The binder, a nanobody, covers a mostly hydrophobic patch on ribonuclease VapC from Emticicia. The patch spans the aromatic end of a helix, the aspartate just beyond it, neighboring strands and the N-terminus.

Target: MVLLDTNVIIGYIRKDVSCPPERFISIITVGELKAFSIKSKWGAEKRLRLNKYLQTLQVLDIDEKISDIYAEIDAFSQGLHPEKKLTISSRNMGKNDLWIAATAYFFDIPLQTTDNDFDHLTEFGLKLDKASL

Starting binder: DVQLVESGGGLVQPGGSLRLSCAASESAFKGHAMAWYRQGPGEQRELVAVISSYDGTIYADSVKGRFTISRDNAKNMVYLLMSNLRPEDTAVYYCNRVNATPWGQGTQVTVSS

Predicted starting complex, target first:
């Protein structure tokens, strides 16, 4: 089981390949994919592929418990957490990335990403899957 | 060593209910997401439900609204309350940590009129 970030899904759509079973996405990623398809002016073929993936992938919603984790991750990432100390340079994460990381952490599933923006969160206890697409 | 013992399976009529139990060692349970899987006759094993150490829950679409996963952290127990059972729910049910092997013996659930 893994939570897929937005770039991983875009990779699947561009390659027109099947997504493996037991793959999840955040509701935040759903919004990002829909916005990306509009802004990139995707044609009917890519929109059909997007709709197919959205029907087959299980979407994980956000709630108040995930917002608590969002706050913990943001404070940790900026080096401002009173109890959990970041040992590398602090960073100001993007808001959507904070929600995606908090969702993966809350459900105790690895986040699959090609992005380095989550790497410091292994010190927080986030599981990462950096396997290539 | 990791110990996971499934129980509570049986024969039940369609529309009936069962409660599955998973007894885990502390090392198998504490700090881990726990899941129920099932394997029907001639089928691949599929995810049924997950419960994280933060009580976050995930359900397969085929069981949403009918099954409830829960955990008792004090007893190192995971439960699956199955309601409104259907013949297609017939399977061996397995408990495990998420993304872990090996598998236990499982518990058989048979839904038959």
């Amino acid at each position: 089981m893994v939570l897929l970030d937005t770039n991983v899904i875009i990779g699947y759509i561009r390659k027109d390949v099947s997504c493996p079973p037991e793959r999840f996405i955040s509701i935040i990623t759903v919004g990002e994919l829909k916005a990306f398809s509009i802004k990139s002016k995707w044609g009917a073929e890519k929109r059909l592929r997007l709709n197919k993936y959205l029907q087959t992938l299980q979407v994980l919603d956000i709630d108040e418990k995930i917002s608590d984790i969002y706050a913990e991750i943001d404070a940790f990432s900026q080096g401002l957490h009173p109890e959990k100390k970041l040992t590398i340079s602090s960073r100001n994460m993007g808001k959507n990335d904070l929600w995606i990381a908090a969702t993966a952490y809350f459900f105790d599933i690895p986040l699959q990403t090609t992005d380095n923006d989550f790497d410091h969160l292994t010190e927080f206890g986030l599981k990462l899957d950096k396997a290539s697409l | 060593d990791v110990q996971l013992v499934e129980s509570g399976g049986g024969l039940v009529q369609p529309g009936g209910s069962l409660r599955l139990s998973c007894a885990a060692s502390e090392s198998a349970f504490k700090g881990h997401a726990m899941a129920w899987y099932r394997q029907g006759p001639g089928e691949q094993r599929e995810l049924v439900a997950v419960i994280s150490s933060y009580d976050g829950t995930i359900y397969a679409d085929s069981v949403k609204g009918r099954f409830t996963i829960s955990r008792d952290n004090a007893k190192n127990m995971v439960y699956l309350l199955m309601s409104n059972l259907r013949p297609e729910d017939t399977a061996v049910y397995y408990c495990n940590r998420v993304n872990a092997t090996p598998w236990g013996q499982g518990t058989q659930v048979t839904v038959s009129s």

All structures here are computed, and each verdict on binding is a prediction from a modeled interface, not a measurement. Numbering runs sequentially along each chain, without an antibody scheme. Each design makes one edit to the working design, the best so far, which is initially the starting binder.

Problem: With I58M, would the binder hold the target more firmly?

Solution: No, less firmly, the prediction says. In CDR2, methionine lies against the target's F24, L60 and F107, as isoleucine does, but its flexible chain may fit less snugly. Elsewhere, a backbone hydrogen bond to the target's D108 shifts from binder S53 to A33, and binder L47 loses the target's E22. I58 stays.

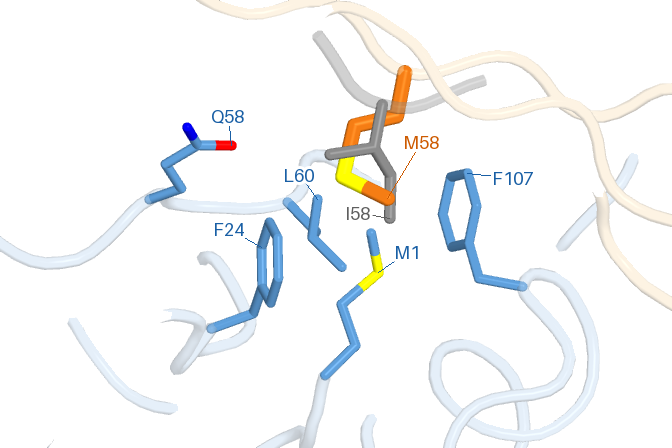
I58M, with the old side chain gray, the new one orange and target residues, including F24, L60 and F107, blue. These views use one predicted model apiece and draw its polar contacts as dashes; the discussion ignores those that don't recur across predictions.

Problem: What is the verdict on G56W?

Solution: It is predicted to be strongly detrimental. This CDR2 glycine only grazes the target's F106 and F107, and with tryptophan no reliable binding arrangement emerges. There is probably no room for so large a ring. G56 stays.

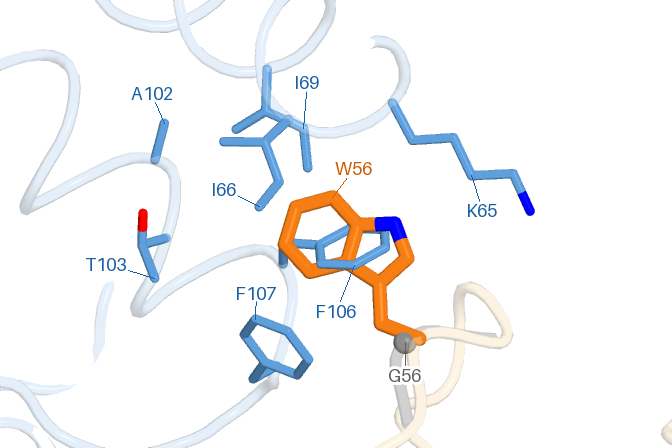
G56W laid onto the earlier design's pose, with target residues including I69, F106 and F107.

Problem: True or false: S53P would outperform the working design.

Solution: True, it is predicted to bind better. Serine in this CDR2 position makes side-chain and backbone hydrogen bonds to the target's D108. Proline gives up both and rests against D108, while binder A33 gains a backbone hydrogen bond to that aspartate and S52 loses contact with it. The ring may steady the loop in a useful shape. S53P joins the working design.

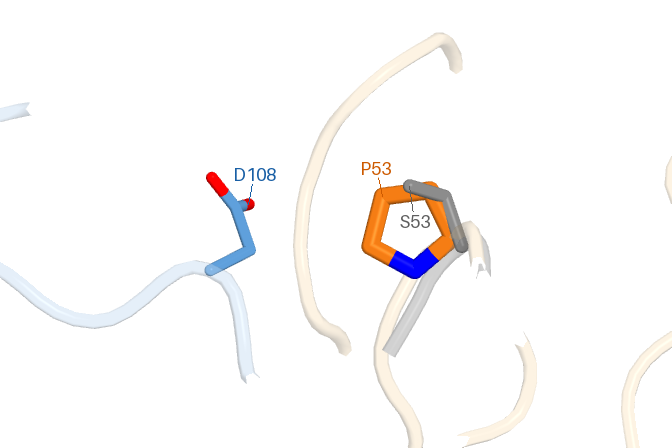
S53P beside the target's D108.

Problem: Does I58L impair binding?

Solution: Yes, predicted binding is severely impaired. Leucine keeps the target's F24, L60 and F107 and adds I109, while binder N99 stops packing against the target's M1. These changes hardly explain so large a drop, though isoleucine's branch near the backbone may matter. I58 stays.

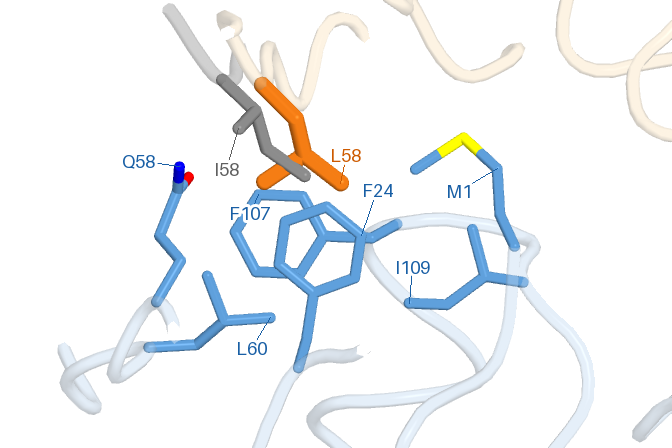
I58L among target residues including F24, L60, F107 and I109.

Problem: Would S52D give a firmer hold?

Solution: No, the expected hold is far weaker. This CDR2 serine hydrogen-bonds to the backbone of the target's F106 and leans on F107. With aspartate, the complex cannot be modeled with confidence. A carboxylate cannot donate a hydrogen bond as a hydroxyl can, and the target's nearby D108 may repel it. S52 stays.

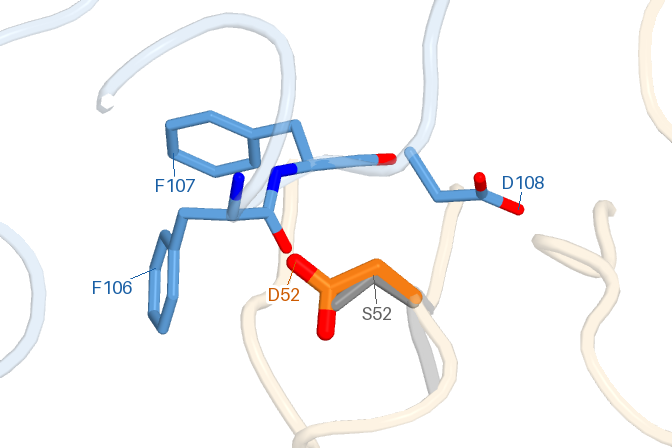
S52D laid onto the earlier design's pose, beside the target's F106, F107 and D108.

Problem: How does Y54N fare?

Solution: The prediction is neutral. Tyrosine, in CDR2, hydrogen-bonds to the target's Y105 and lies against both Y105 and F106. Asparagine keeps only the F106 packing but hydrogen-bonds to the backbone of both, which plausibly offsets the lost ring. The working design keeps Y54.

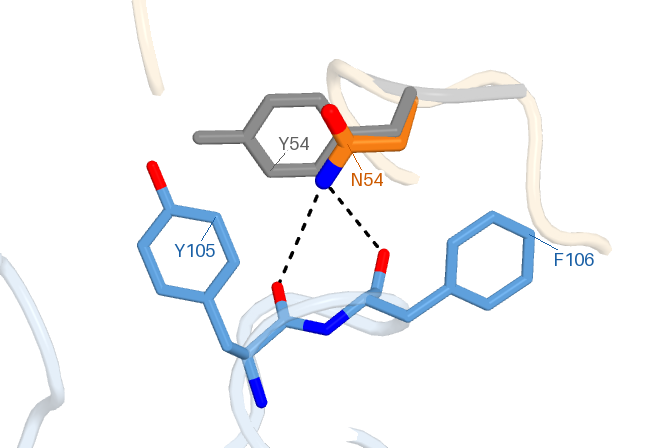
Y54N beside the target's Y105 and F106.

Problem: True or false: P53L would beat the working design.

Solution: False, it is predicted to underperform. Proline rests on the target's D108, whereas leucine finds no lasting partner. Binder L47 gains a backbone hydrogen bond to the target's E22, but that apparently cannot make up for losing proline's contact and rigidity. P53 stays.

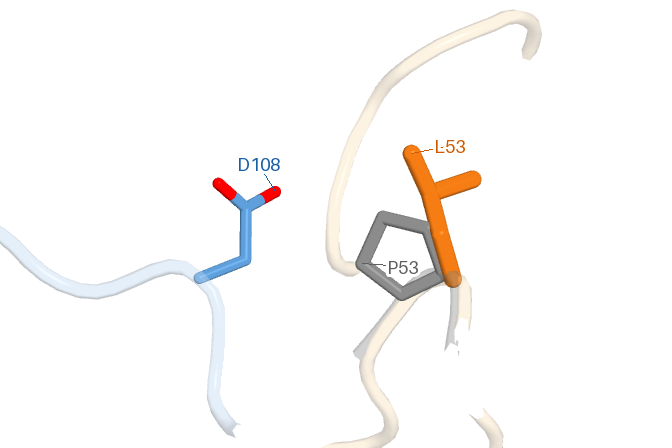
P53L near the target's D108.

Problem: Does Y54H weaken binding?

Solution: No, it improves predicted binding. Histidine still lies against the target's Y105 and F106, although tyrosine's hydrogen bond is gone. The contacts alone do not explain the gain; a smaller, polar ring may suit this spot. Y54H is carried forward.

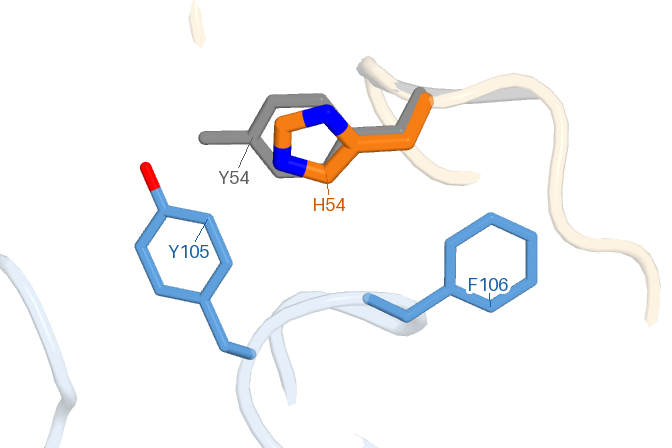
Y54H against the target's Y105 and F106.

Problem: With P53 and H54 in place, would I58L tighten the binder's grip?

Solution: No, the modeled grip is much weaker. Leucine touches the same target residues as isoleucine, F24, L60 and F107, so lost partners cannot be the reason. Side-chain shape is a likelier one. I58 stays.

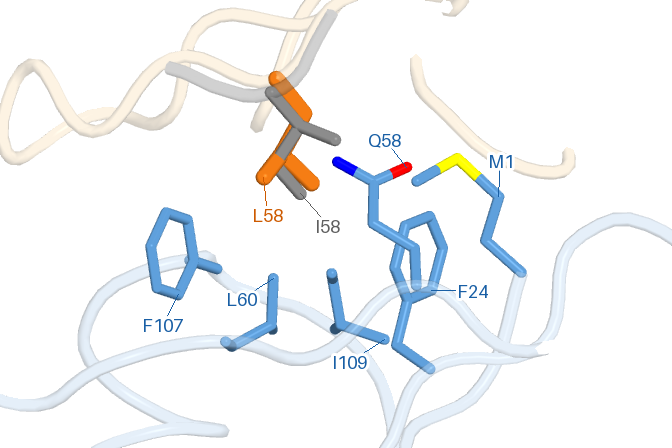
I58L with target residues including F24, L60 and F107.

Problem: What is the verdict on Y59S?

Solution: Detrimental, by prediction. Either residue at this CDR2 position hydrogen-bonds through its backbone to the target's Q58, so the contacts leave the loss unexplained. Tyrosine's ring may support the binder's own structure. Y59 stays.

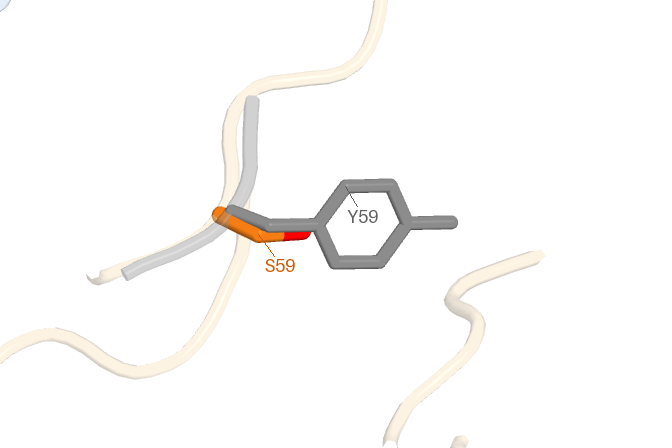
Y59S, with no target residue close enough to be drawn.

Problem: True or false: H54R would improve on the working design.

Solution: True, it is expected to bind better. Arginine preserves the packing against the target's Y105 and F106, then adds a hydrogen bond to the Y105 backbone and a salt bridge with D108. Its long stem and positive tip seem well matched to aromatic rings beside an acid. H54R enters the working design.

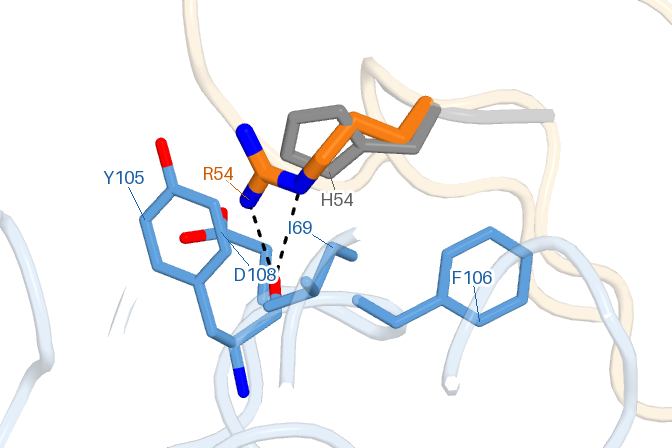
H54R with the target's I69, Y105, F106 and D108.

Problem: Alongside R54, does I58L impair binding?

Solution: Yes, predicted binding again falls sharply. Leucine keeps the target's F24 and F107 but loses L60. It also fares badly in designs that retain L60, so that loss is at most part of the explanation. I58 stays.

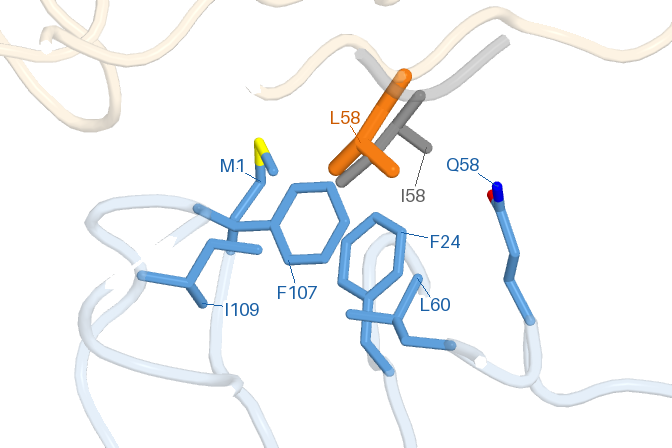
I58L amid target residues including F24, L60 and F107.

Problem: Would A33S make the binder hold on more firmly?

Solution: No, about as firmly as before, in the model. This CDR1 alanine touches the target's D108 and hydrogen-bonds to it through the backbone; serine uses its hydroxyl instead. Binder L47 loses the target's M1 and E22, while binder I58 trades the target's L60 for M1. The changes appear to balance, and A33 stays.

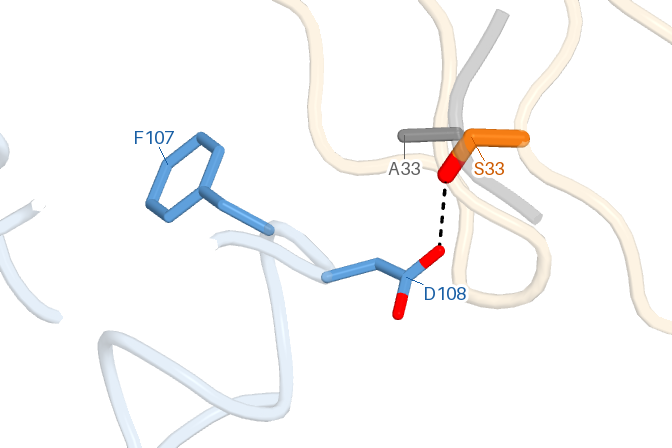
A33S beside the target's F107 and D108.

Problem: How does K30R fare?

Solution: It is computed to be neutral. Neither lysine nor arginine at this CDR1 position keeps in contact with the target, so exchanging one positive side chain for another probably changes little. K30 stays.

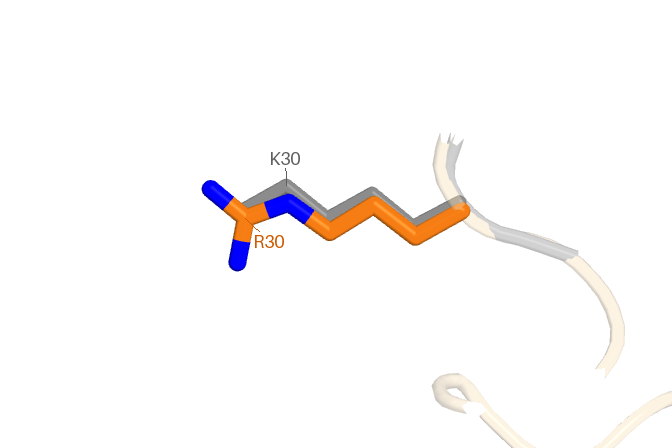
K30R, with no target residue near enough to be drawn.

Problem: True or false: R54F would outperform the working design.

Solution: False, predicted binding is weaker. Phenylalanine still lies against the target's Y105 and F106, but can form neither the hydrogen bond to the Y105 backbone nor the salt bridge with D108. Those polar links likely give arginine its edge. R54 stays.

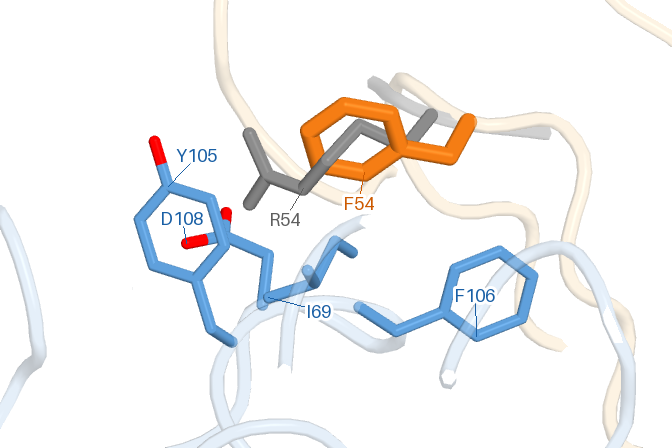
R54F with the target's I69, Y105, F106 and D108.

Problem: Does G56A impair binding?

Solution: Yes, binding is predicted to suffer. Alanine presses against the target's F106 and F107, which glycine only skims, yet the closer contact brings no benefit. Together with the tryptophan result, this suggests a tight space or a backbone shape that favors glycine. G56 stays.

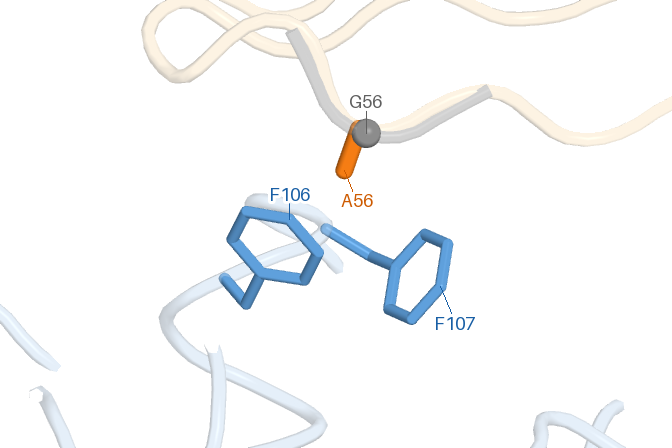
G56A against the target's F106 and F107.

The best design overall carries S53P and Y54R, the latter reached by way of histidine. It is predicted to bind far better than the starting binder, with moderate confidence in the modeled interface.

Final binder: DVQLVESGGGLVQPGGSLRLSCAASESAFKGHAMAWYRQGPGEQRELVAVISPRDGTIYADSVKGRFTISRDNAKNMVYLLMSNLRPEDTAVYYCNRVNATPWGQGTQVTVSS

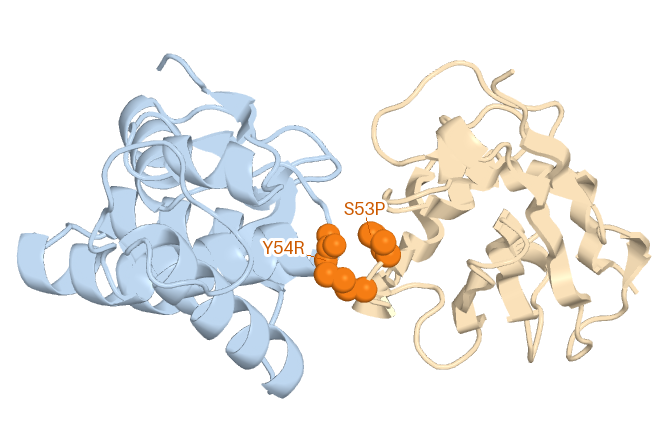
The whole final complex, with the target pale blue, the binder pale orange and the side chains that differ from the start as orange spheres.

For this target, the predictions favor a CDR2 fitted closely to its Y105, F106, F107 and D108. On the binder, that means serine at 52 to hydrogen-bond with the F106 backbone, proline at 53 against D108, and arginine at 54 to lie along the aromatic rings and pair with D108. Position 56 does best as glycine, and 58 as isoleucine against the target's F24, L60 and F107. Tyrosine is preferred to serine at 59, whose backbone meets the target's Q58.

Outside CDR2, alanine and serine serve about equally at binder position 33, beside the target's D108, as do lysine and arginine at 30. Binder L47, V50, V98 and N99 surround the target's M1, but no edit tests them.

The predictions argue most strongly against aspartate at binder position 52, tryptophan at 56 and leucine at 58. They also disfavor leucine at 53, phenylalanine in place of arginine at 54, alanine at 56 and methionine at 58. At 56 and 58, even a small or chemically similar replacement is expected to weaken binding.